Interviewer: The target is a helix-turn-helix domain-containing protein from Burkholderiales: MANGRRGRSKRDLSREPGGFVAMPWLVMDSTAYLNLSHTARSLLLELARQLRPDNNGQLLASRAHLLKRGWRSADVIDRAKRELLNSELIVETVKGHRPNKASWFAVTWRLLDHHPSYDAGVQSTFRRGAYSQIQNAALSPSDGPKSI

The starting nanobody, numbered sequentially, is: QVQLVESGGGLVQAGGSLRLACIASGRTSDIYRMAWFRQAPGKEREFVAAIAWVGNFAYYGESVKGRFTISRDNAKNTVYLQMNRLKPEDTAVYFCAAIVTPTAPYDDPDSVSFWGQGTQVTVSS

Folding the sequences together gives this model.
């Protein structure tokens, strides 16, 4: 073998080894994303960090998981989750309950991966691209003559 | 547990504007989203617009996008629908809706938890 690394997949030496989080520009430029608080954007990044080719629908945002990621406040986590759900950037695929069942989530910029444990109706109501429907609520343009 | 009262309907010429208001009372802290639906004679109830109760997120039906604007004032527990460039096709009874289920679709009448009484909007040509 003339070059041991030549027998492997081509690699991009301009970046750190390992994986990366792929955030489409269309997502990052969307009204849904731009209207998120900085905390909710951070939670979205934590969910996207978990993505693998086959697990969209099994992402975790439980307090137990996020404590290991440096999150502290249940109230902060709960508000960030509510923002993400309202933005349609994520959907809840399994509703959790205390003490032993965590909720599962999917991001909406990818297809939902199949899983037998999703709550009823999740498979049929999931919409890839759902976040693209979001508009500004408080800053929507008026047809009136008033200047900005 | 949530009561909704609409106002602002009426008769207007095509190209005109109206502003609907919906005042929510009762357990308004349970509200996840507020919405407007409409029903023309002989037709099913159709989604018009929705707004998240927390955060800056609004949703519009394709036929009203760019013409209608939904807004809210949480201090007054009120949602507004500003309807501009009205067309005869916009003639309908407009219903305010509250959704208290966090993951319920905003555009499905069957997901609505509480309805208002409706207010008539008539657009003459």
């Amino acid at each position: 073998m003339a070059n041991g690394r030549r027998g492997r997949s081509k690699r991009d030496l301009s970046r750190e080894p390992g994986g990366f989080v792929a955030m489409p520009w269309l997502v990052m430029d969307s009204t849904a994303y731009l209207n998120l608080s900085h905390t909710a954007r951070s939670l979205l990044l934590e969910l996207a960090r978990q993505l693998r080719p086959d697990n969209n629908g099994q992402l975790l945002a439980s307090r137990a998981h996020l404590l290991k990621r440096g999150w502290r406040s249940a109230d902060v986590i709960d508000r960030a989750k509510r923002e993400l759900l309202n933005s349609e950037l994520i959907v809840e695929t399994v509703k959790g309950h205390r003490p032993n069942k965590a909720s599962w989530f999917a991001v909406t910029w990818r297809l939902l991966d199949h899983h037998p444990s999703y709550d009823a109706g999740v498979q049929s109501t999931f919409r890839r691209g759902a976040y693209s429907q979001i508009q500004n609520a408080a800053l929507s343009p008026s047809d009136g003559p008033k200047s900005i | 547990q949530v009561q909704l009262v609409e106002s602002g309907g009426g008769l207007v010429q095509a190209g005109g504007s109206l502003r609907l208001a919906c005042i929510a009372s009762g357990r308004t802290s349970d509200i996840y989203r507020m919405a407007w639906f409409r029903q023309a004679p002989g037709k099913e109830r159709e989604f018009v617009a929705a707004i998240a109760w927390v955060g800056n997120f609004a949703y519009y039906g394709e036929s009203v996008k760019g013409r209608f604007t939904i807004s809210r004032d949480n201090a007054k527990n009120t949602v507004y629908l500003q309807m501009n460039r009205l067309k005869p096709e916009d003639t309908a009874v407009y219903f305010c809706a509250a959704i208290v289920t966090p993951t319920a679709p905003y555009d499905d009448p069957d997901s609505v938890s509480f309805w208002g009484q409706g207010t008539q909007v008539t657009v003459s040509s």

All structures and binding effects here come from computation rather than measurement.

The first design changes the binder's phenylalanine 57 to valine. What happens?

Designer: Phe57, in CDR2, nestles against target Ala32, Asn35, Leu36, Glu83, Asn86, Ser87 and Ile134. The edit is predicted to diminish binding greatly, and no reliable binding position emerges. Valine is probably too short to span that pocket. The starting design remains the running best.

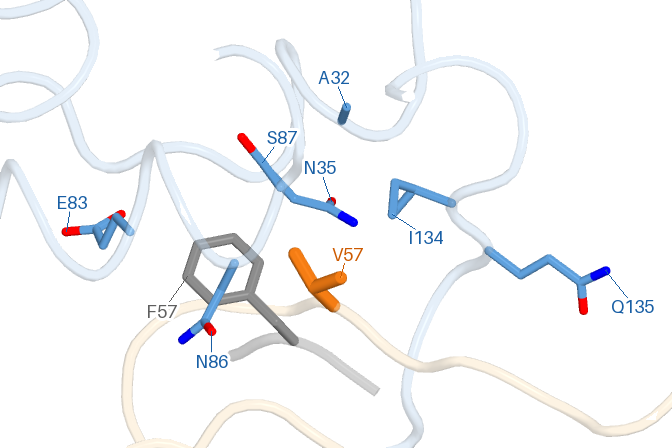
Phenylalanine 57 to valine near target Ala32, Asn86 and Ile134, with the old side chain gray, the new one orange and target residues blue. Here and below, any dashes link polar atoms that lie close in one sampled model; some don't hold up in repeat predictions, and the text doesn't count them.

Interviewer: What about tyrosine 32 to phenylalanine?

Designer: The binder's Tyr32, in CDR1, rests against target Arg82. The calculation favors the edit, making this the running best. Phe32 keeps that contact and adds Leu85 and Asn86, perhaps because a ring without the hydroxyl settles more easily beside leucine. Elsewhere, binder Tyr59 gains contact with target Glu88 and Pro105 with Thr125, while binder Asp107 forms a salt bridge to Arg127. Binder Val54 loses its backbone hydrogen bond to Asn86.

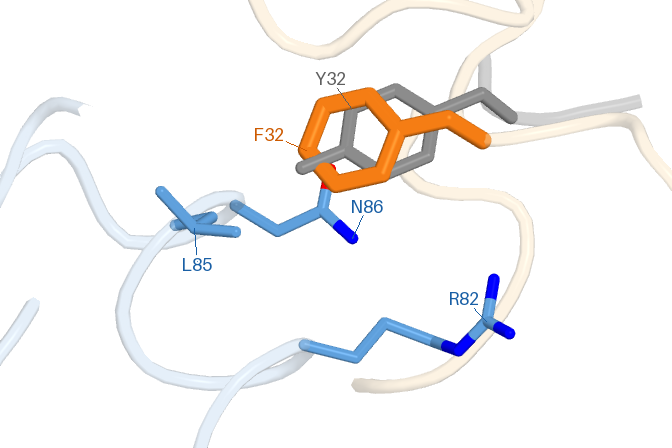
Tyrosine 32 to phenylalanine, with target Arg82, Leu85 and Asn86.

Interviewer: And asparagine 56 to glycine, with proline 105 to phenylalanine?

Designer: Asn56, in CDR2, hydrogen bonds to target Asn35, Asn136 and the backbone of Ala137 and Ala138. Pro105, in CDR3, touches target Thr125. The predicted effect is strongly negative, and the complex becomes uncertain. Glycine gives up the side-chain hydrogen bonds, while replacing proline may loosen CDR3. Either could be responsible, and neither is kept.

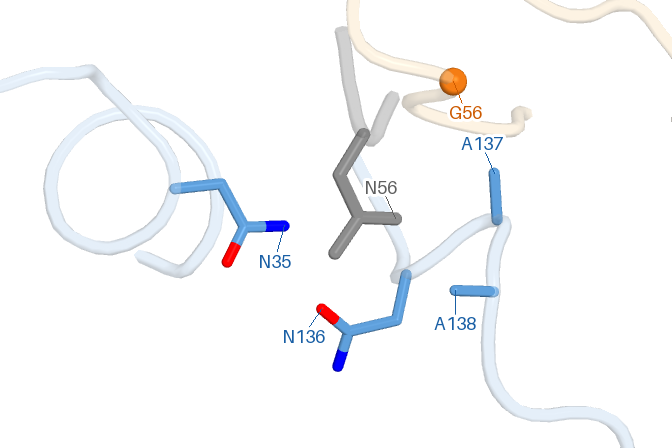
Asparagine 56 to glycine, overlaid on the earlier pose, with target Asn35, Asn136, Ala137 and Ala138.

Interviewer: How about alanine 58 to threonine and aspartate 107 to threonine?

Designer: Ala58, in CDR2, makes a backbone-to-backbone hydrogen bond with target Gln135 and lies against Ala137. Asp107, in CDR3, pairs with target Arg127. The calculation heavily disfavors this design and cannot place it dependably, so it is dropped. A branched side chain might crowd the backbone pairing at 58, and threonine at 107 cannot make a salt bridge.

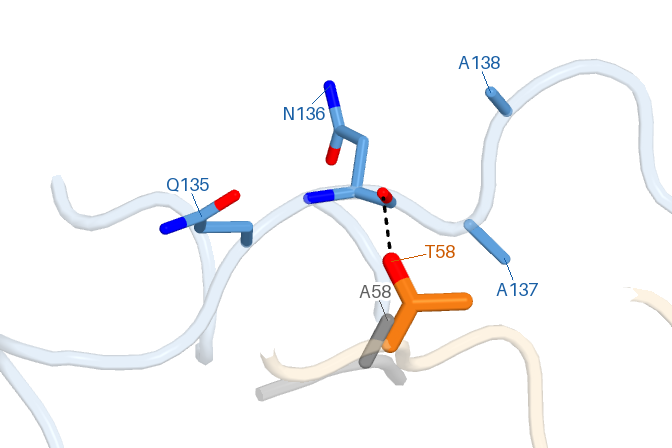
Alanine 58 to threonine, with target Gln135, Asn136, Ala137 and Ala138.

Interviewer: What follows from asparagine 56 to serine, plus phenylalanine 57 to histidine?

Designer: Asn56 bonds to target Asn35 and the loop around Ala137, while Phe57 fills the adjacent pocket. Together the edits are predicted to diminish binding sharply, with no trustworthy arrangement of the two proteins. Serine may fall short of asparagine's partners, and histidine is smaller and more polar than phenylalanine. The running best stands.

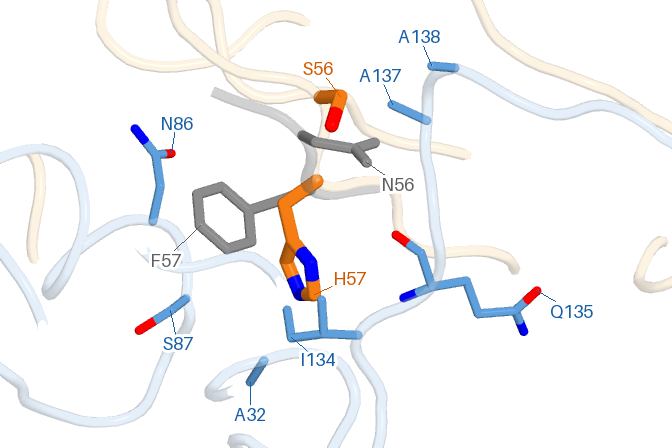
Asparagine 56 to serine and phenylalanine 57 to histidine, overlaid on the earlier pose, with target Asn86, Ile134 and Ala137.

Interviewer: Take arginine 33 to valine, with alanine 104 to leucine.

Designer: Arg33, in CDR1, forms a salt bridge with target Glu88, and Ala104, in CDR3, has no lasting target contact. The predicted effect is very negative, leaving the binder's placement unresolved. Removing the positive partner for Glu88 is a plausible cause, though leucine's bulk could also matter. Both edits are discarded.

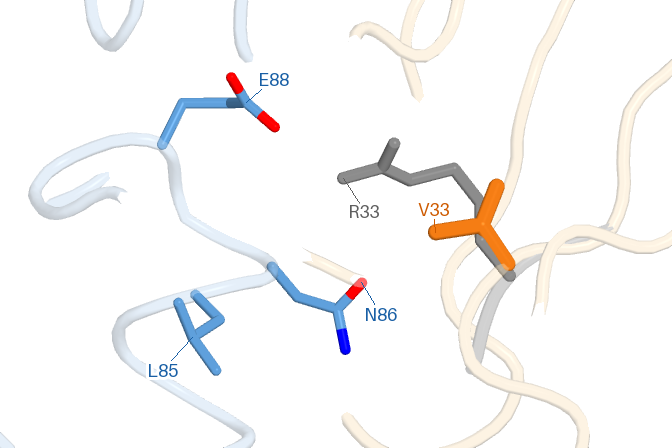
Arginine 33 to valine, overlaid on the earlier pose, with target Leu85, Asn86 and Glu88.

Interviewer: Suppose we combine valine 54 to isoleucine with asparagine 56 to glycine.

Designer: Val54, in CDR2, only grazes target Arg79, Arg82 and Asn86, whereas Asn56 bonds to Asn35 and the Ala137 loop. This pair is strongly disfavored by the calculation, yields no credible complex and is set aside. Losing asparagine's hydrogen bonds seems likelier to matter than enlarging a peripheral side chain, but this design cannot separate them.

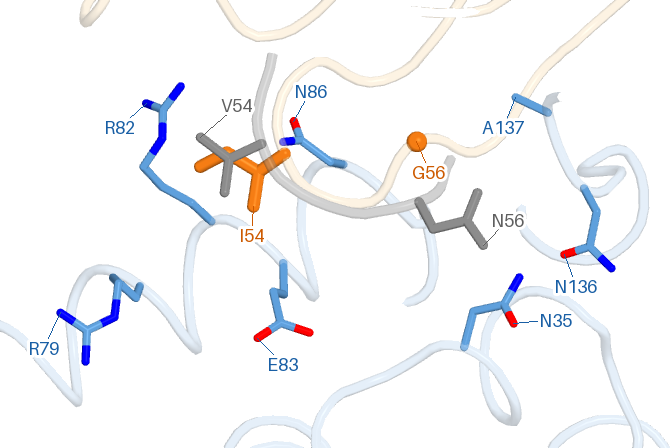
Valine 54 to isoleucine and asparagine 56 to glycine, with target Asn35, Arg79, Arg82 and Ala137.

Interviewer: What do proline 102 to lysine and aspartate 107 to serine do?

Designer: In CDR3, Pro102 leans on target Leu85 and Asp107 pairs with target Arg127. The predicted effect is negative, so the running best is unchanged. Lys102 still reaches Leu85, but Ser107 has no consistent partner, and binder Tyr59 loses contact with Glu88. The missing salt bridge may explain this, as may a more flexible loop without proline.

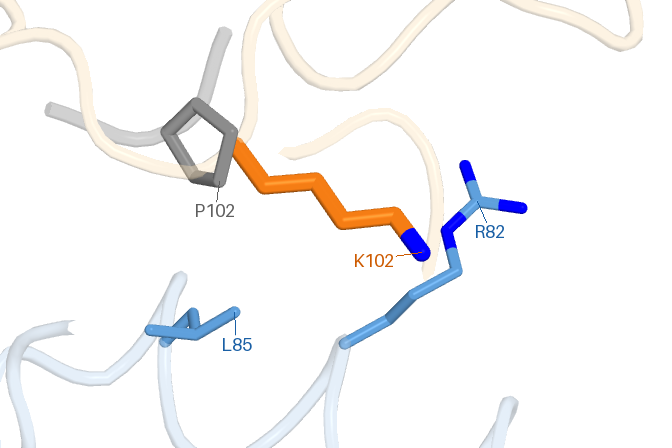
Proline 102 to lysine, with target Arg82 and Leu85.

Interviewer: And phenylalanine 57 to glutamate?

Designer: The ring sits among target residues including Leu36, Glu83 and Ile134. Glutamate is predicted to diminish binding severely, and the model finds no convincing fit. Burying a negative charge there, close to Glu83, is probably costly. Phe57 stays.

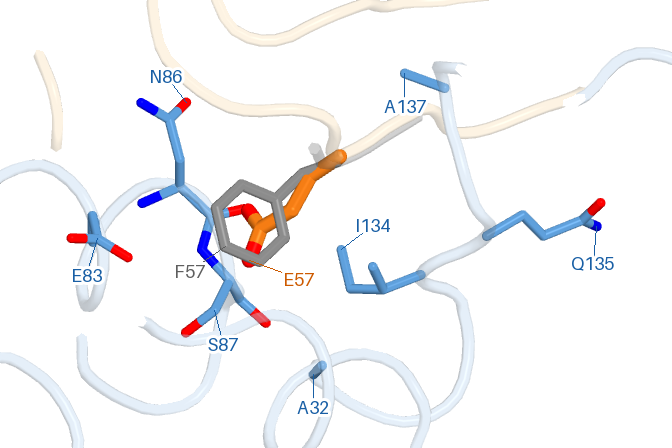
Phenylalanine 57 to glutamate, overlaid on the earlier pose, with target Glu83, Asn86 and Ile134.

Interviewer: How does phenylalanine 57 to tyrosine fare alongside alanine 58 to asparagine?

Designer: Phe57 occupies the pocket by target Ala32 and Leu36, and Ala58 pairs with the backbone of Gln135. The calculation strongly disfavors the combination and leaves its geometry in doubt. Both replacements add size and polarity where the fit may already be snug. Neither carries forward.

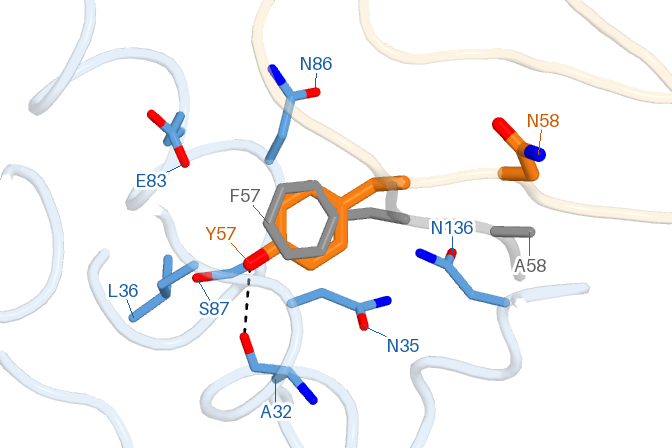
Phenylalanine 57 to tyrosine and alanine 58 to asparagine, with target Ala32, Leu36, Asn86 and Asn136.

Interviewer: What about phenylalanine 57 to leucine, with tyrosine 59 to glutamate?

Designer: Beside Phe57 in its pocket, CDR2's Tyr59 hydrogen bonds to the backbone of target Asn86 and touches Glu88 and Ile134. A large negative effect is predicted, with no dependable docking, so the running best holds. Leucine lacks a flat ring, and glutamate at 59 could repel Glu88.

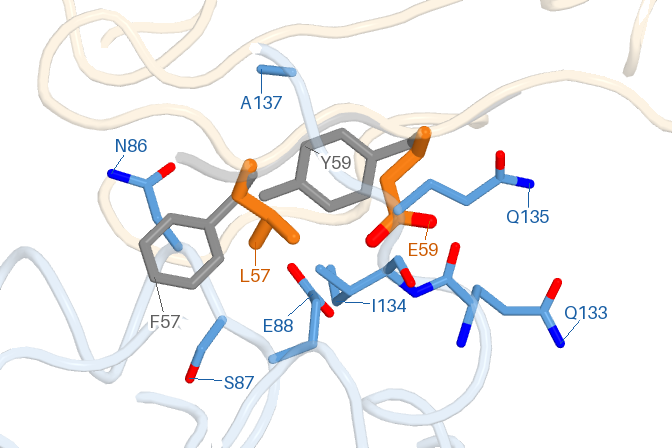
Phenylalanine 57 to leucine and tyrosine 59 to glutamate, overlaid on the earlier pose, with target Asn86, Glu88 and Ile134.

Interviewer: And phenylalanine 57 to leucine by itself?

Designer: Only the ring lying between target Ala32, Asn86 and Ile134 is replaced. That alone is predicted to diminish binding greatly, again without a settled complex, and it is not kept. Hydrophobicity is apparently insufficient, and the pocket seems to need the ring's shape too.

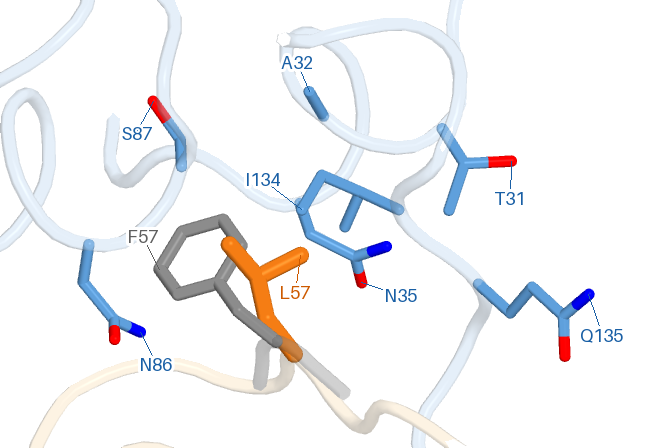
Phenylalanine 57 to leucine, with target Ala32, Asn35, Asn86 and Ile134.

Interviewer: Consider alanine 104 to glutamine, with tyrosine 106 to arginine.

Designer: Both are in CDR3, where Ala104 makes no regular contact and Tyr106 rests on target Glu88. The pair is predicted to boost binding and becomes the running best. Gln104 reaches target Val91. Arg106 forms a salt bridge with Glu88 and a hydrogen bond with Gln133, although it approaches the like-charged Arg127. Binder Arg33 loses its own bridge to Glu88, and binder Asn56 gains packing against Asn136. Arginine plausibly suits this acidic spot, but the credit cannot be divided between the edits.

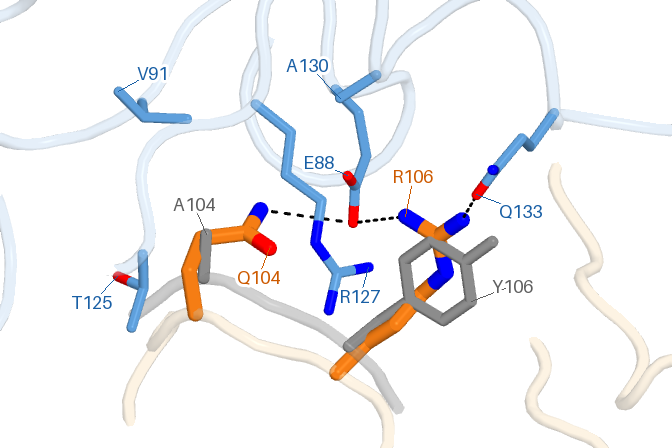
Alanine 104 to glutamine and tyrosine 106 to arginine, with target Glu88, Val91, Arg127 and Gln133.

Interviewer: What comes of valine 54 to isoleucine, with aspartate 108 to serine?

Designer: Val54 brushes target Arg82 and Asn86, and Asp108, in CDR3, has no stable partner on the target. The predicted effect is positive, and both edits join the running best. Ile54 makes only glancing contacts, now including Arg79, Ser108 remains unengaged, and binder Asn56 loses its packing against Asn136. These contacts do not explain the gain.

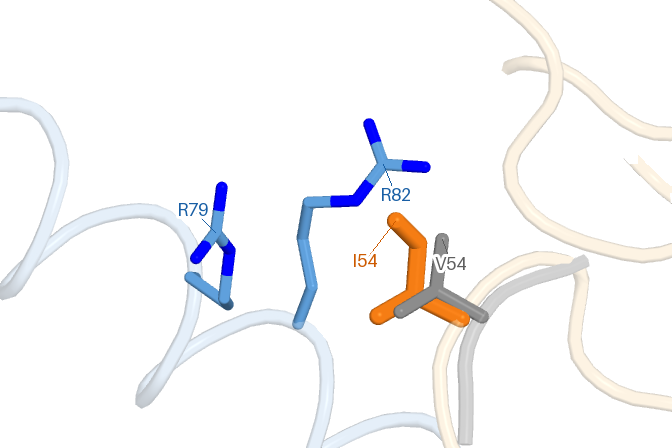
Valine 54 to isoleucine, with target Arg79 and Arg82.

Interviewer: How about phenylalanine 57 to tyrosine alone?

Designer: Phe57 still has its pocket, including target Leu36 and Glu83. The calculation disfavors tyrosine by a wide margin, so phenylalanine stays. Tyr57 hydrogen bonds to the backbone of target Ala32 and Leu36, and binder Asn56 regains packing against Asn136, but the ring no longer packs against Leu36 or Glu83. The new bonds may not repay the cost of burying a hydroxyl and disturbing the fit.

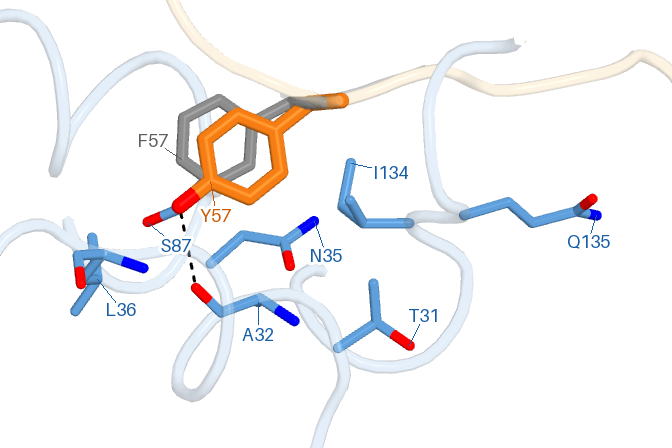
Phenylalanine 57 to tyrosine, with target Ala32, Asn35, Leu36 and Ile134.

Interviewer: And asparagine 56 to glycine on its own?

Designer: Asn56 lies against target Asn35 and hydrogen bonds to it, to Asn136 and to the backbone of Ala137. The predicted effect is strongly negative, with no reliable placement, and the edit is dropped. The lost side-chain bonds, perhaps with added loop flexibility, are the likely cause. This edit could be enough to account for both earlier designs containing it.

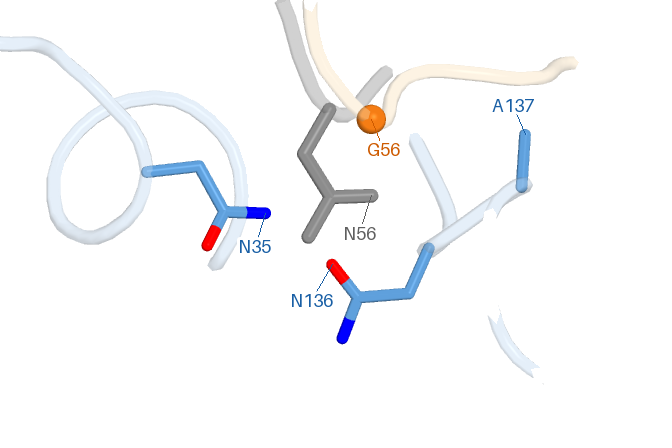
Asparagine 56 to glycine, with target Asn35, Asn136 and Ala137.

Interviewer: Which design is best overall?

Designer: The one carrying tyrosine 32 to phenylalanine, valine 54 to isoleucine, alanine 104 to glutamine, tyrosine 106 to arginine and aspartate 108 to serine. It is predicted to bind far better than the start, with a confidently modelled interface.

Its sequence is: QVQLVESGGGLVQAGGSLRLACIASGRTSDIFRMAWFRQAPGKEREFVAAIAWIGNFAYYGESVKGRFTISRDNAKNTVYLQMNRLKPEDTAVYFCAAIVTPTQPRDSPDSVSFWGQGTQVTVSS

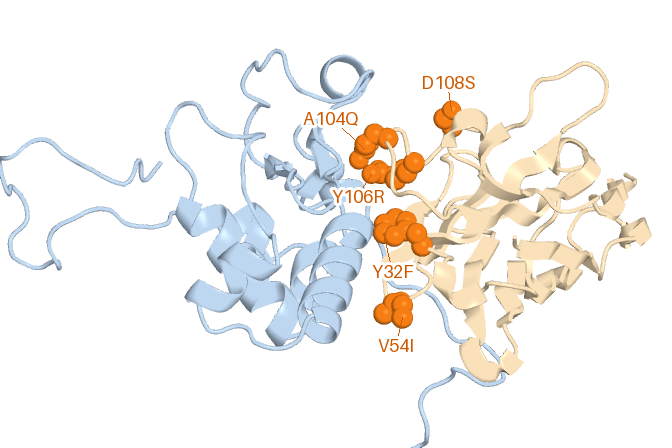
The whole final complex, with the target pale blue, the binder pale orange and side chains that differ from the start as orange spheres.

Interviewer: What does this target want from a binder?

Designer: The predictions favor a CDR2 anchor, with phenylalanine at 57 in the pocket lined by target Ala32, Leu36, Asn86 and Ile134, and asparagine at 56 bonding to Asn35, Asn136 and Ala137. A small alanine at 58 appears to suit the backbone pairing with target Gln135, though it is only changed in combination. In CDR1, phenylalanine at 32 is preferred over tyrosine beside target Leu85 and Asn86.

They also favor designs with complementary charges in CDR3: arginine at 106 facing target Glu88, and aspartate at 107 facing Arg127. That evidence comes from paired edits, as does the support for Ile54, Gln104 and Ser108.

The clearest things to avoid, by these predictions, are glycine at 56 and a smaller, charged or hydroxyl-bearing side chain at 57. More tentatively, avoid enlarging 58 or leaving target Glu88 or Arg127 without an oppositely charged partner.